Student: The target is a BLUF domain-containing protein from unclassified Hydrogenophilales. Its site combines a helix with neighbouring strands and loops.

The target sequence: MPAPYQLIYLSCLDPATSPARVAEIVQAARLKNERHQIRSVIVFDGWRFCQYLEGSQAAVSGLFSRICADSRHTDVRLLFEAVFSEPGRLATRNLSYALCHDHSLDRMESLRGVDALGQLQSLLPTFDLEP

The starting minibinder, 64 residues long: MRRPPRELSPEEKAYMVALLLFAEQFGVDSPEYRELRDAYERVYDGDGSASDMVALINRLERKV

This is the structural model for those sequences.
């Protein structure tokens, strides 16, 4: 299975979108990820998303383009992207949903490249993964 | 530096997990999910109570 492309972005939930709709965003993303063979983890802290995506370059780039065009995401920032010779290990499911209960995503705001990947790897165990 | 428009309470964050589970189990077009979503939006808007959300979740979970 080719999953050679990894991407991390940070975004805000559009203030006009109710947080109740995050469940709809996540459920729709899970179905699309299965269809496109994308693995991901999405973190929500109450107002911003941080998502890791892994899959073929075409699938991941296409999904990211749709996220940038989605009115429910604002201030989308690409933190990391790379082509790999082997799959990453951050995501094992089509979509894992995690809650961040503090302000630790602030640490991601200024990071780019492998520093962003490393910080997300270190933060993931501290998040509240979906039951 | 970006700033949150409004911080969610711990209760509001916890109820988002219930919304996701209901969306998966019943579907986003189901009356069960929509009822829970509407209750959550009332809590978020200041027009509802956390106790109403808990009672609703317990009632809807029993319907399976």
């Amino acid at each position: 299975m080719p999953a050679p492309y990894q991407l991390i972005y940070l975004s805000c939930l559009d203030p006009a979108t109710s947080p109740a709709r995050v469940a709809e965003i996540v459920q729709a993303a899970r179905l699309k990820n299965e269809r496109h063979q994308i693995r991901s983890v999405i973190v929500f802290d109450g107002w911003r998303f941080c998502q890791y995506l892994e899959g073929s370059q075409a699938a991941v780039s296409g999904l990211f383009s749709r996220i940038c065009a989605d009115s429910r995401h604002t201030d989308v920032r690409l933190l990391f992207e790379a082509v790999f010779s082997e799959p990453g290990r951050l995501a094992t499911r089509n979509l894992s949903y995690a809650l961040c209960h503090d302000h630790s995503l602030d640490r991601m705001e200024s990071l780019r490249g492998v520093d962003a990947l490393g910080q997300l790897q270190s933060l993931l165990p501290t998040f509240d993964l979906e039951p | 530096m970006r700033r949150p428009p409004r911080e969610l309470s711990p209760e509001e964050k916890a109820y988002m997990v219930a919304l996701l589970l209901f969306a998966e189990q019943f579907g986003v077009d189901s009356p069960e999910y929509r009822e829970l979503r509407d209750a959550y939006e009332r809590v978020y808007d200041g027009d509802g109570s956390a106790s109403d959300m808990v009672a609703l979740i317990n009632r809807l979970e029993r319907k399976v």

Tutor: The binder's helices lie against the target stretch from P19 to R30, while its N-terminal loop reaches target W47. Every structure and outcome here is computed, with nothing measured in an assay.

Student: Up, down or flat: how does R2M affect predicted binding?

Tutor: Flat. In the binder's N-terminal loop, R2 forms salt bridges with target D75 and E109 and touches C12, W47 and R77. Methionine keeps only W47, while binder E7 gains contact with target H103. Relief of repulsion from target R77 may offset the lost bridges. The starting design remains the current lead.

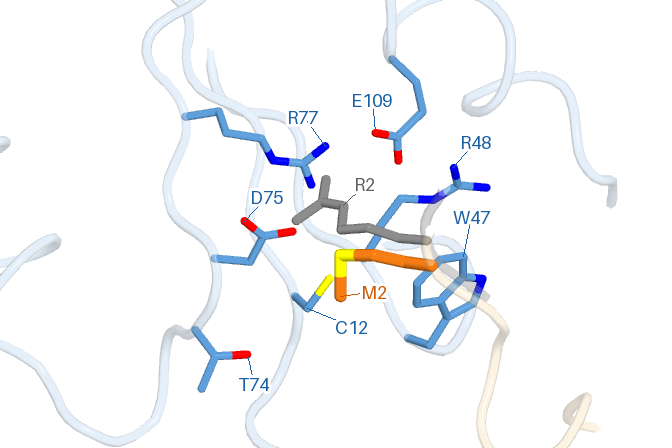
R2M near target C12, W47, D75, R77 and E109, with the old side chain gray, the new one orange and target residues blue. Throughout, dashed lines are the polar contacts of just the one model drawn; the text follows the consensus of the predictions, so the two can differ.

Student: I need a binder at least as good as the current lead. Does the E41Y mutant clear that bar?

Tutor: No, it is predicted to fall short. Tyrosine at this helix 2 position still meets target S18 and A20, but loses glutamate's salt bridge to target R21. Binder R37 also stops resting against that arginine, so the negative charge probably helps here.

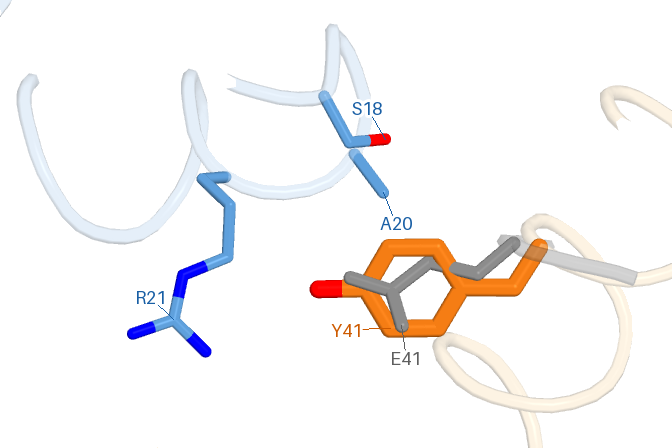
E41Y beside target S18, A20 and R21.

Student: Hypothetically, would R3Y make binding worse or better?

Tutor: Neither, by the prediction. Arginine and tyrosine both just graze target W47 from this loop position, so the ring finds no substantial new contact. We keep R3.

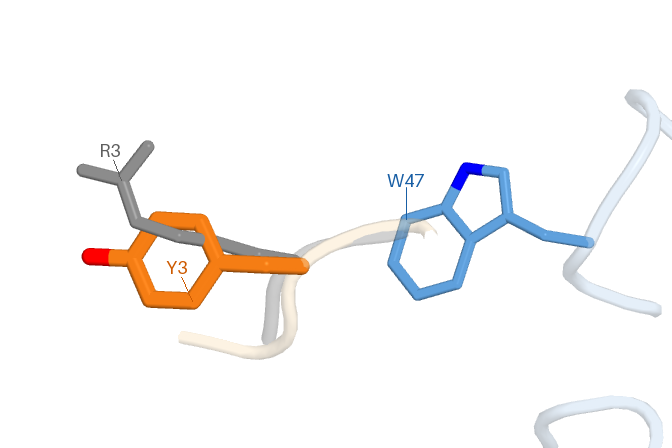
R3Y beside target W47.

Student: Should I expect L19E to leave binding intact, or change it?

Tutor: Expect a change for the worse. Binder L19, in helix 1, rests against target A20. The glutamate cannot be placed reliably, so its contacts are unknown, but a charge is plausibly a poor partner for alanine's methyl group.

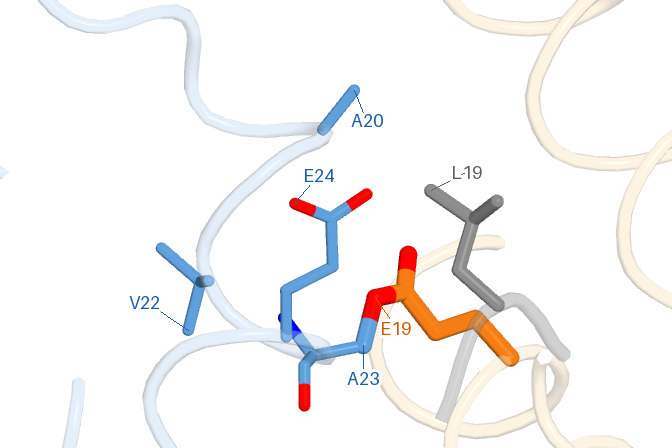
L19E with target A20, V22, A23 and E24.

Student: Would the V28H mutant bind less well than the current lead?

Tutor: No, it is predicted to bind about as well. In the loop between the binder's helices, histidine keeps valine's contact with target E24 and adds a hydrogen bond to Q27, while binder E41 loses touch with target A20. The extra bond brings no net gain, and V28 stays.

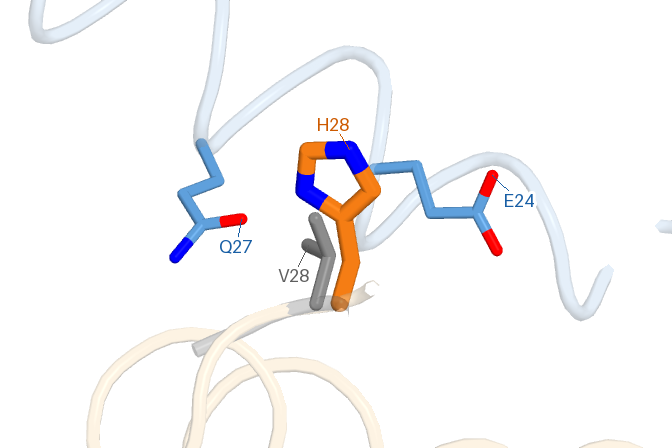
V28H beside target E24 and Q27.

Student: What happens to binding if we go with R37Q?

Tutor: Very little, as modelled. Binder R37, in helix 2, forms a salt bridge with target E24 but sits against the positive target R21. Glutamine instead hydrogen-bonds to target E24 and the backbone of A20. Binder R34 takes over the salt bridge, while binder Y33 loses its hydrogen bond to that glutamate. These exchanges seem to cancel, and we keep R37.

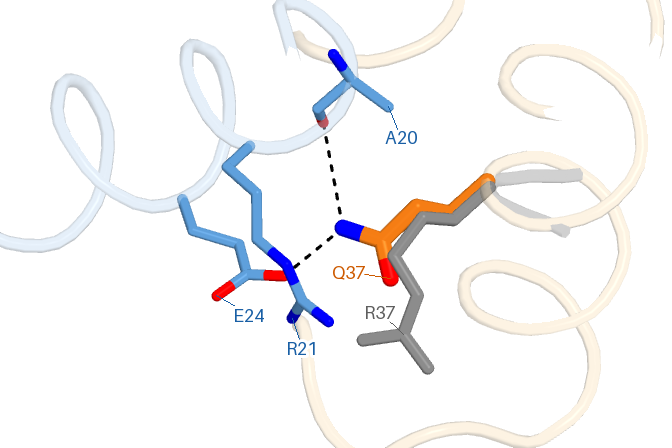
R37Q with target A20, R21 and E24.

Student: Is predicted binding up, down or flat with L20I?

Tutor: Up, and this mutant becomes the current lead. From helix 1, both side chains touch target A23, V26 and Y97, and elsewhere binder K13 loses contact with target H101. The contacts alone don't explain the gain. Isoleucine branches closer to the backbone and may fit this hydrophobic patch more snugly.

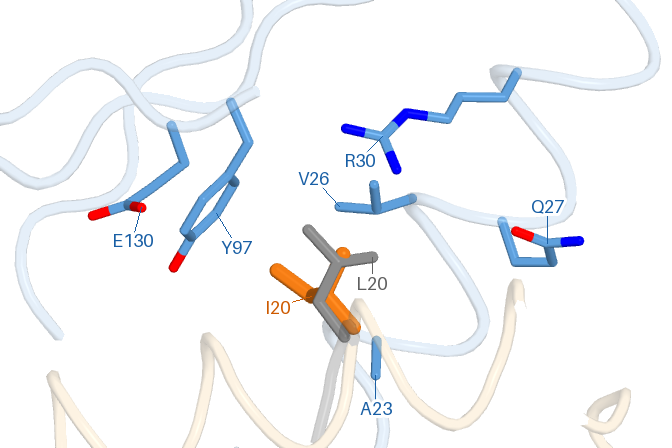
L20I among target A23, V26, Q27 and Y97.

Student: Does Y40R at least match the current lead?

Tutor: No, its predicted binding falls far short. Binder Y40, in helix 2, lays its ring against target P19 and A20. The arginine's position is uncertain, but a flexible, charged side chain probably cannot supply the broad face that suits these nonpolar residues.

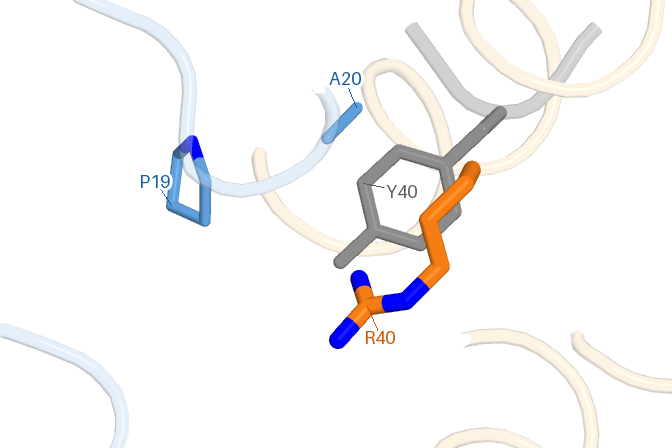
Y40R beside target P19 and A20.

Student: Would E24R in the binder make things worse or better?

Tutor: Better, the prediction says, so it joins L20I in the current lead. That is surprising, because this helix 1 glutamate has a salt bridge with target R30, whereas arginine touches R30 and sits near the like charges of both R30 and R93. Binder K13 gains a hydrogen bond to the backbone of target H101, which may help, but these contacts offer no clear explanation.

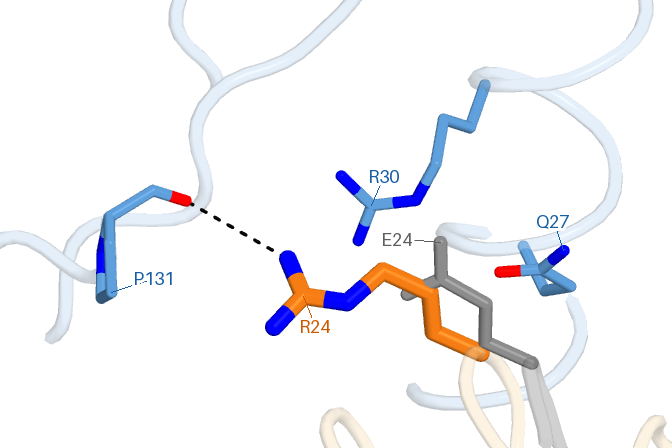
Binder E24R with target Q27, R30 and P131.

Student: Should I expect Y44W to preserve binding or alter it?

Tutor: Expect it to become much worse. Either ring touches target P19 from helix 2, and binder R2 gains a salt bridge to target E109 while approaching the positive R77. Nothing there accounts for so large a loss. Perhaps the bulkier tryptophan fits awkwardly against the proline.

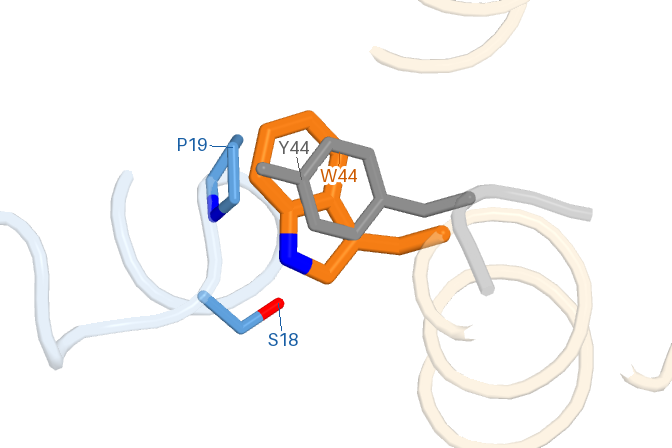
Y44W beside target S18 and P19.

Student: Would the L8P mutant bind less well than the current lead?

Tutor: Yes, far less well in the prediction. Proline retains leucine's contacts with target P19 and G46, so no lost partner explains it. Its short ring and restricted backbone might give shallower packing or distort the loop leading into binder helix 1.

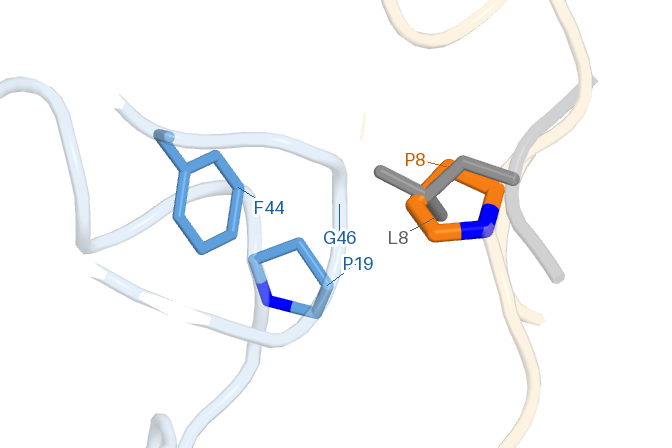
L8P with target P19, F44 and G46.

Student: What happens if we go with P10R?

Tutor: Predicted binding improves. Binder P10, early in helix 1, has no consistent contact with the target, whereas arginine reaches target H101, lying against it and forming a hydrogen bond. Binder M1 and R3 also gain contacts with target R77 and W47 respectively, though R3 nears the positive target R48. The longer polar side chain probably helps by extending the interface. The current lead now carries this replacement too.

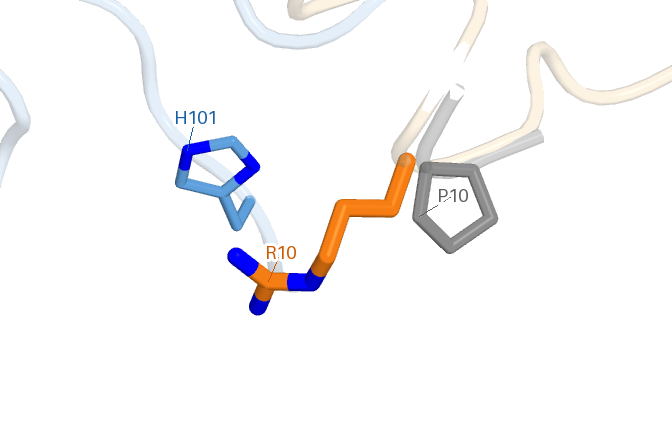
P10R beside target H101.

Student: With R10 in place, does Y44W send binding up, down or nowhere?

Tutor: Down, as computed. Tryptophan again keeps the contact with target P19, and this time binder L8 gains one with target F44. The contacts still don't explain the loss, but seeing it in both backgrounds suggests that tyrosine's size or hydroxyl suits this spot.

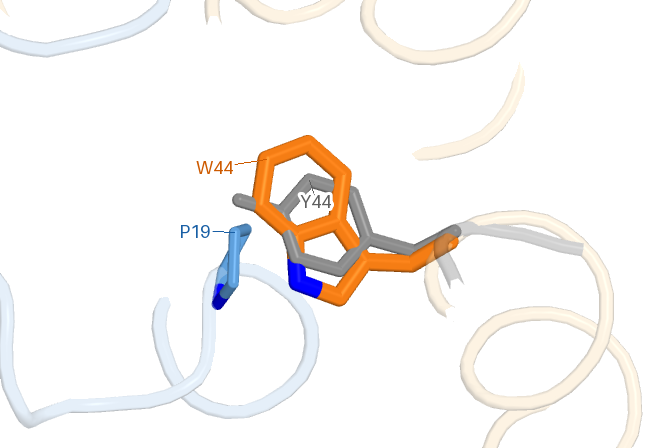
Y44W beside target P19.

Student: Is the V28K mutant at least as good as the current lead?

Tutor: No, it is predicted to be far worse. Binder V28 now nestles against target E24 and Q27, while lysine only brushes that glutamate, despite their opposite charges. Binder M1 and R3 also lose contacts with target S11 and W47 respectively. Since histidine keeps close contact and is tolerated in the starting design, packing may matter more here than charge.

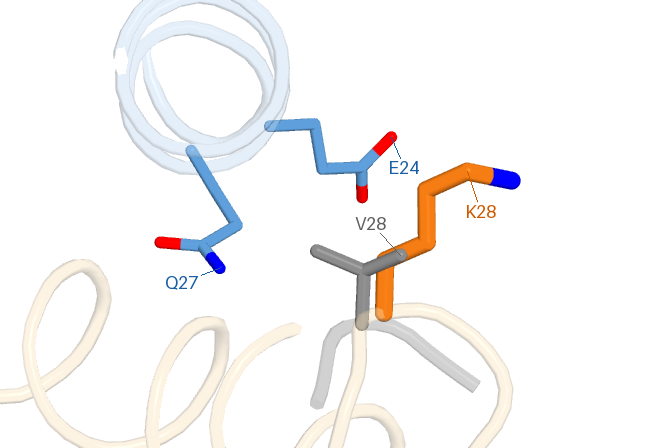
V28K beside target E24 and Q27.

Student: Hypothetically, would M16A be worse or better?

Tutor: Much worse for modelled binding. From helix 1, binder M16 reaches target P19, V22 and F44, while alanine makes no lasting contact. Binder R3 also loses its hydrogen bond to target H103. Shortening the methionine probably leaves a hydrophobic hollow unfilled.

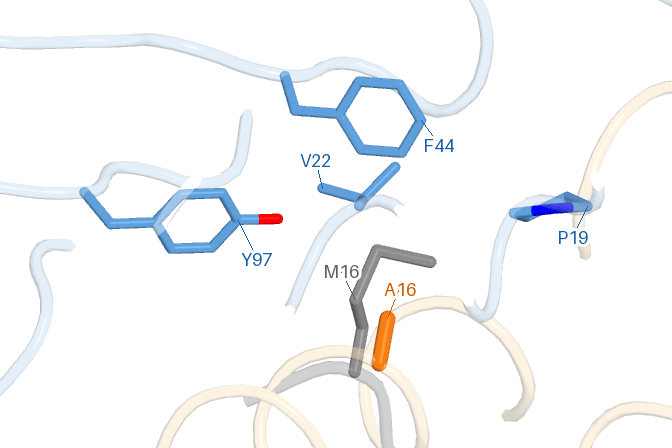
M16A among target P19, V22, F44 and Y97.

Student: Should I expect A23E in the binder to leave binding intact, or change it?

Tutor: Expect a large change for the worse. This helix 1 alanine touches target Q27. Glutamate keeps that contact but also presses against target E24, and binder V28 loses its own contact with target Q27. Crowding and neighbouring negative charges are plausible causes.

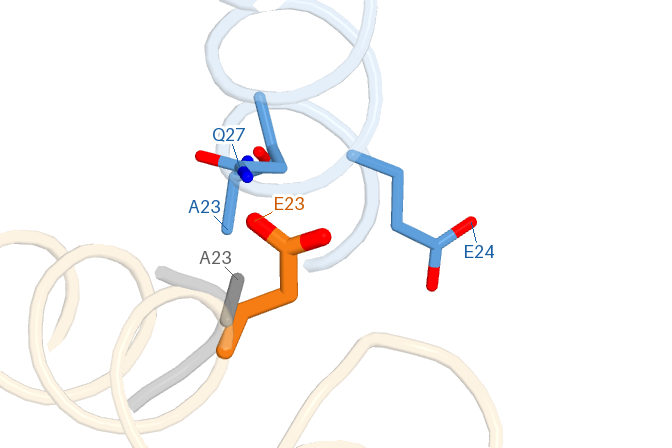
Binder A23E with target A23, E24 and Q27.

Student: Which design comes out best overall?

Tutor: P10R/L20I/E24R, which is predicted to bind far better than the start, with a confidently modelled interface. In this complex, binder R24 forms a salt bridge with target E130, a like-charged neighbour of the original glutamate. That may help explain the charge reversal's benefit.

Its sequence: MRRPPRELSREEKAYMVALILFARQFGVDSPEYRELRDAYERVYDGDGSASDMVALINRLERKV

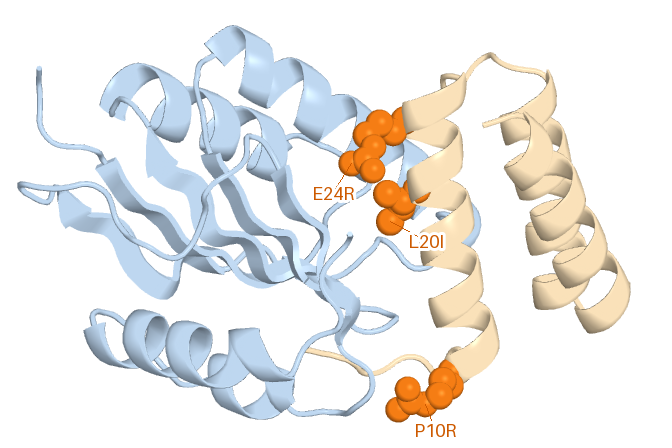
The whole final complex, with the target pale blue, the binder pale orange and the P10R/L20I/E24R side chains as orange spheres.

Student: So what does this target want from a binder?

Tutor: The predictions favor nonpolar cover for target P19, A20, V22, A23, V26, F44 and Y97. On the binder, that means leucines at 8 and 19, a long hydrophobic methionine at 16, isoleucine at 20 and tyrosines at 40 and 44. Around that core, they favor arginines at 10 and 24, glutamate at 41, a small residue at 23 and close packing at 28. Positions 2, 3 and 37 tolerate the replacements tried.

The predictions argue against glutamate at binder position 19 or 23, lysine at 28, arginine at 40, proline at 8, tryptophan at 44 and trimming 16 to alanine.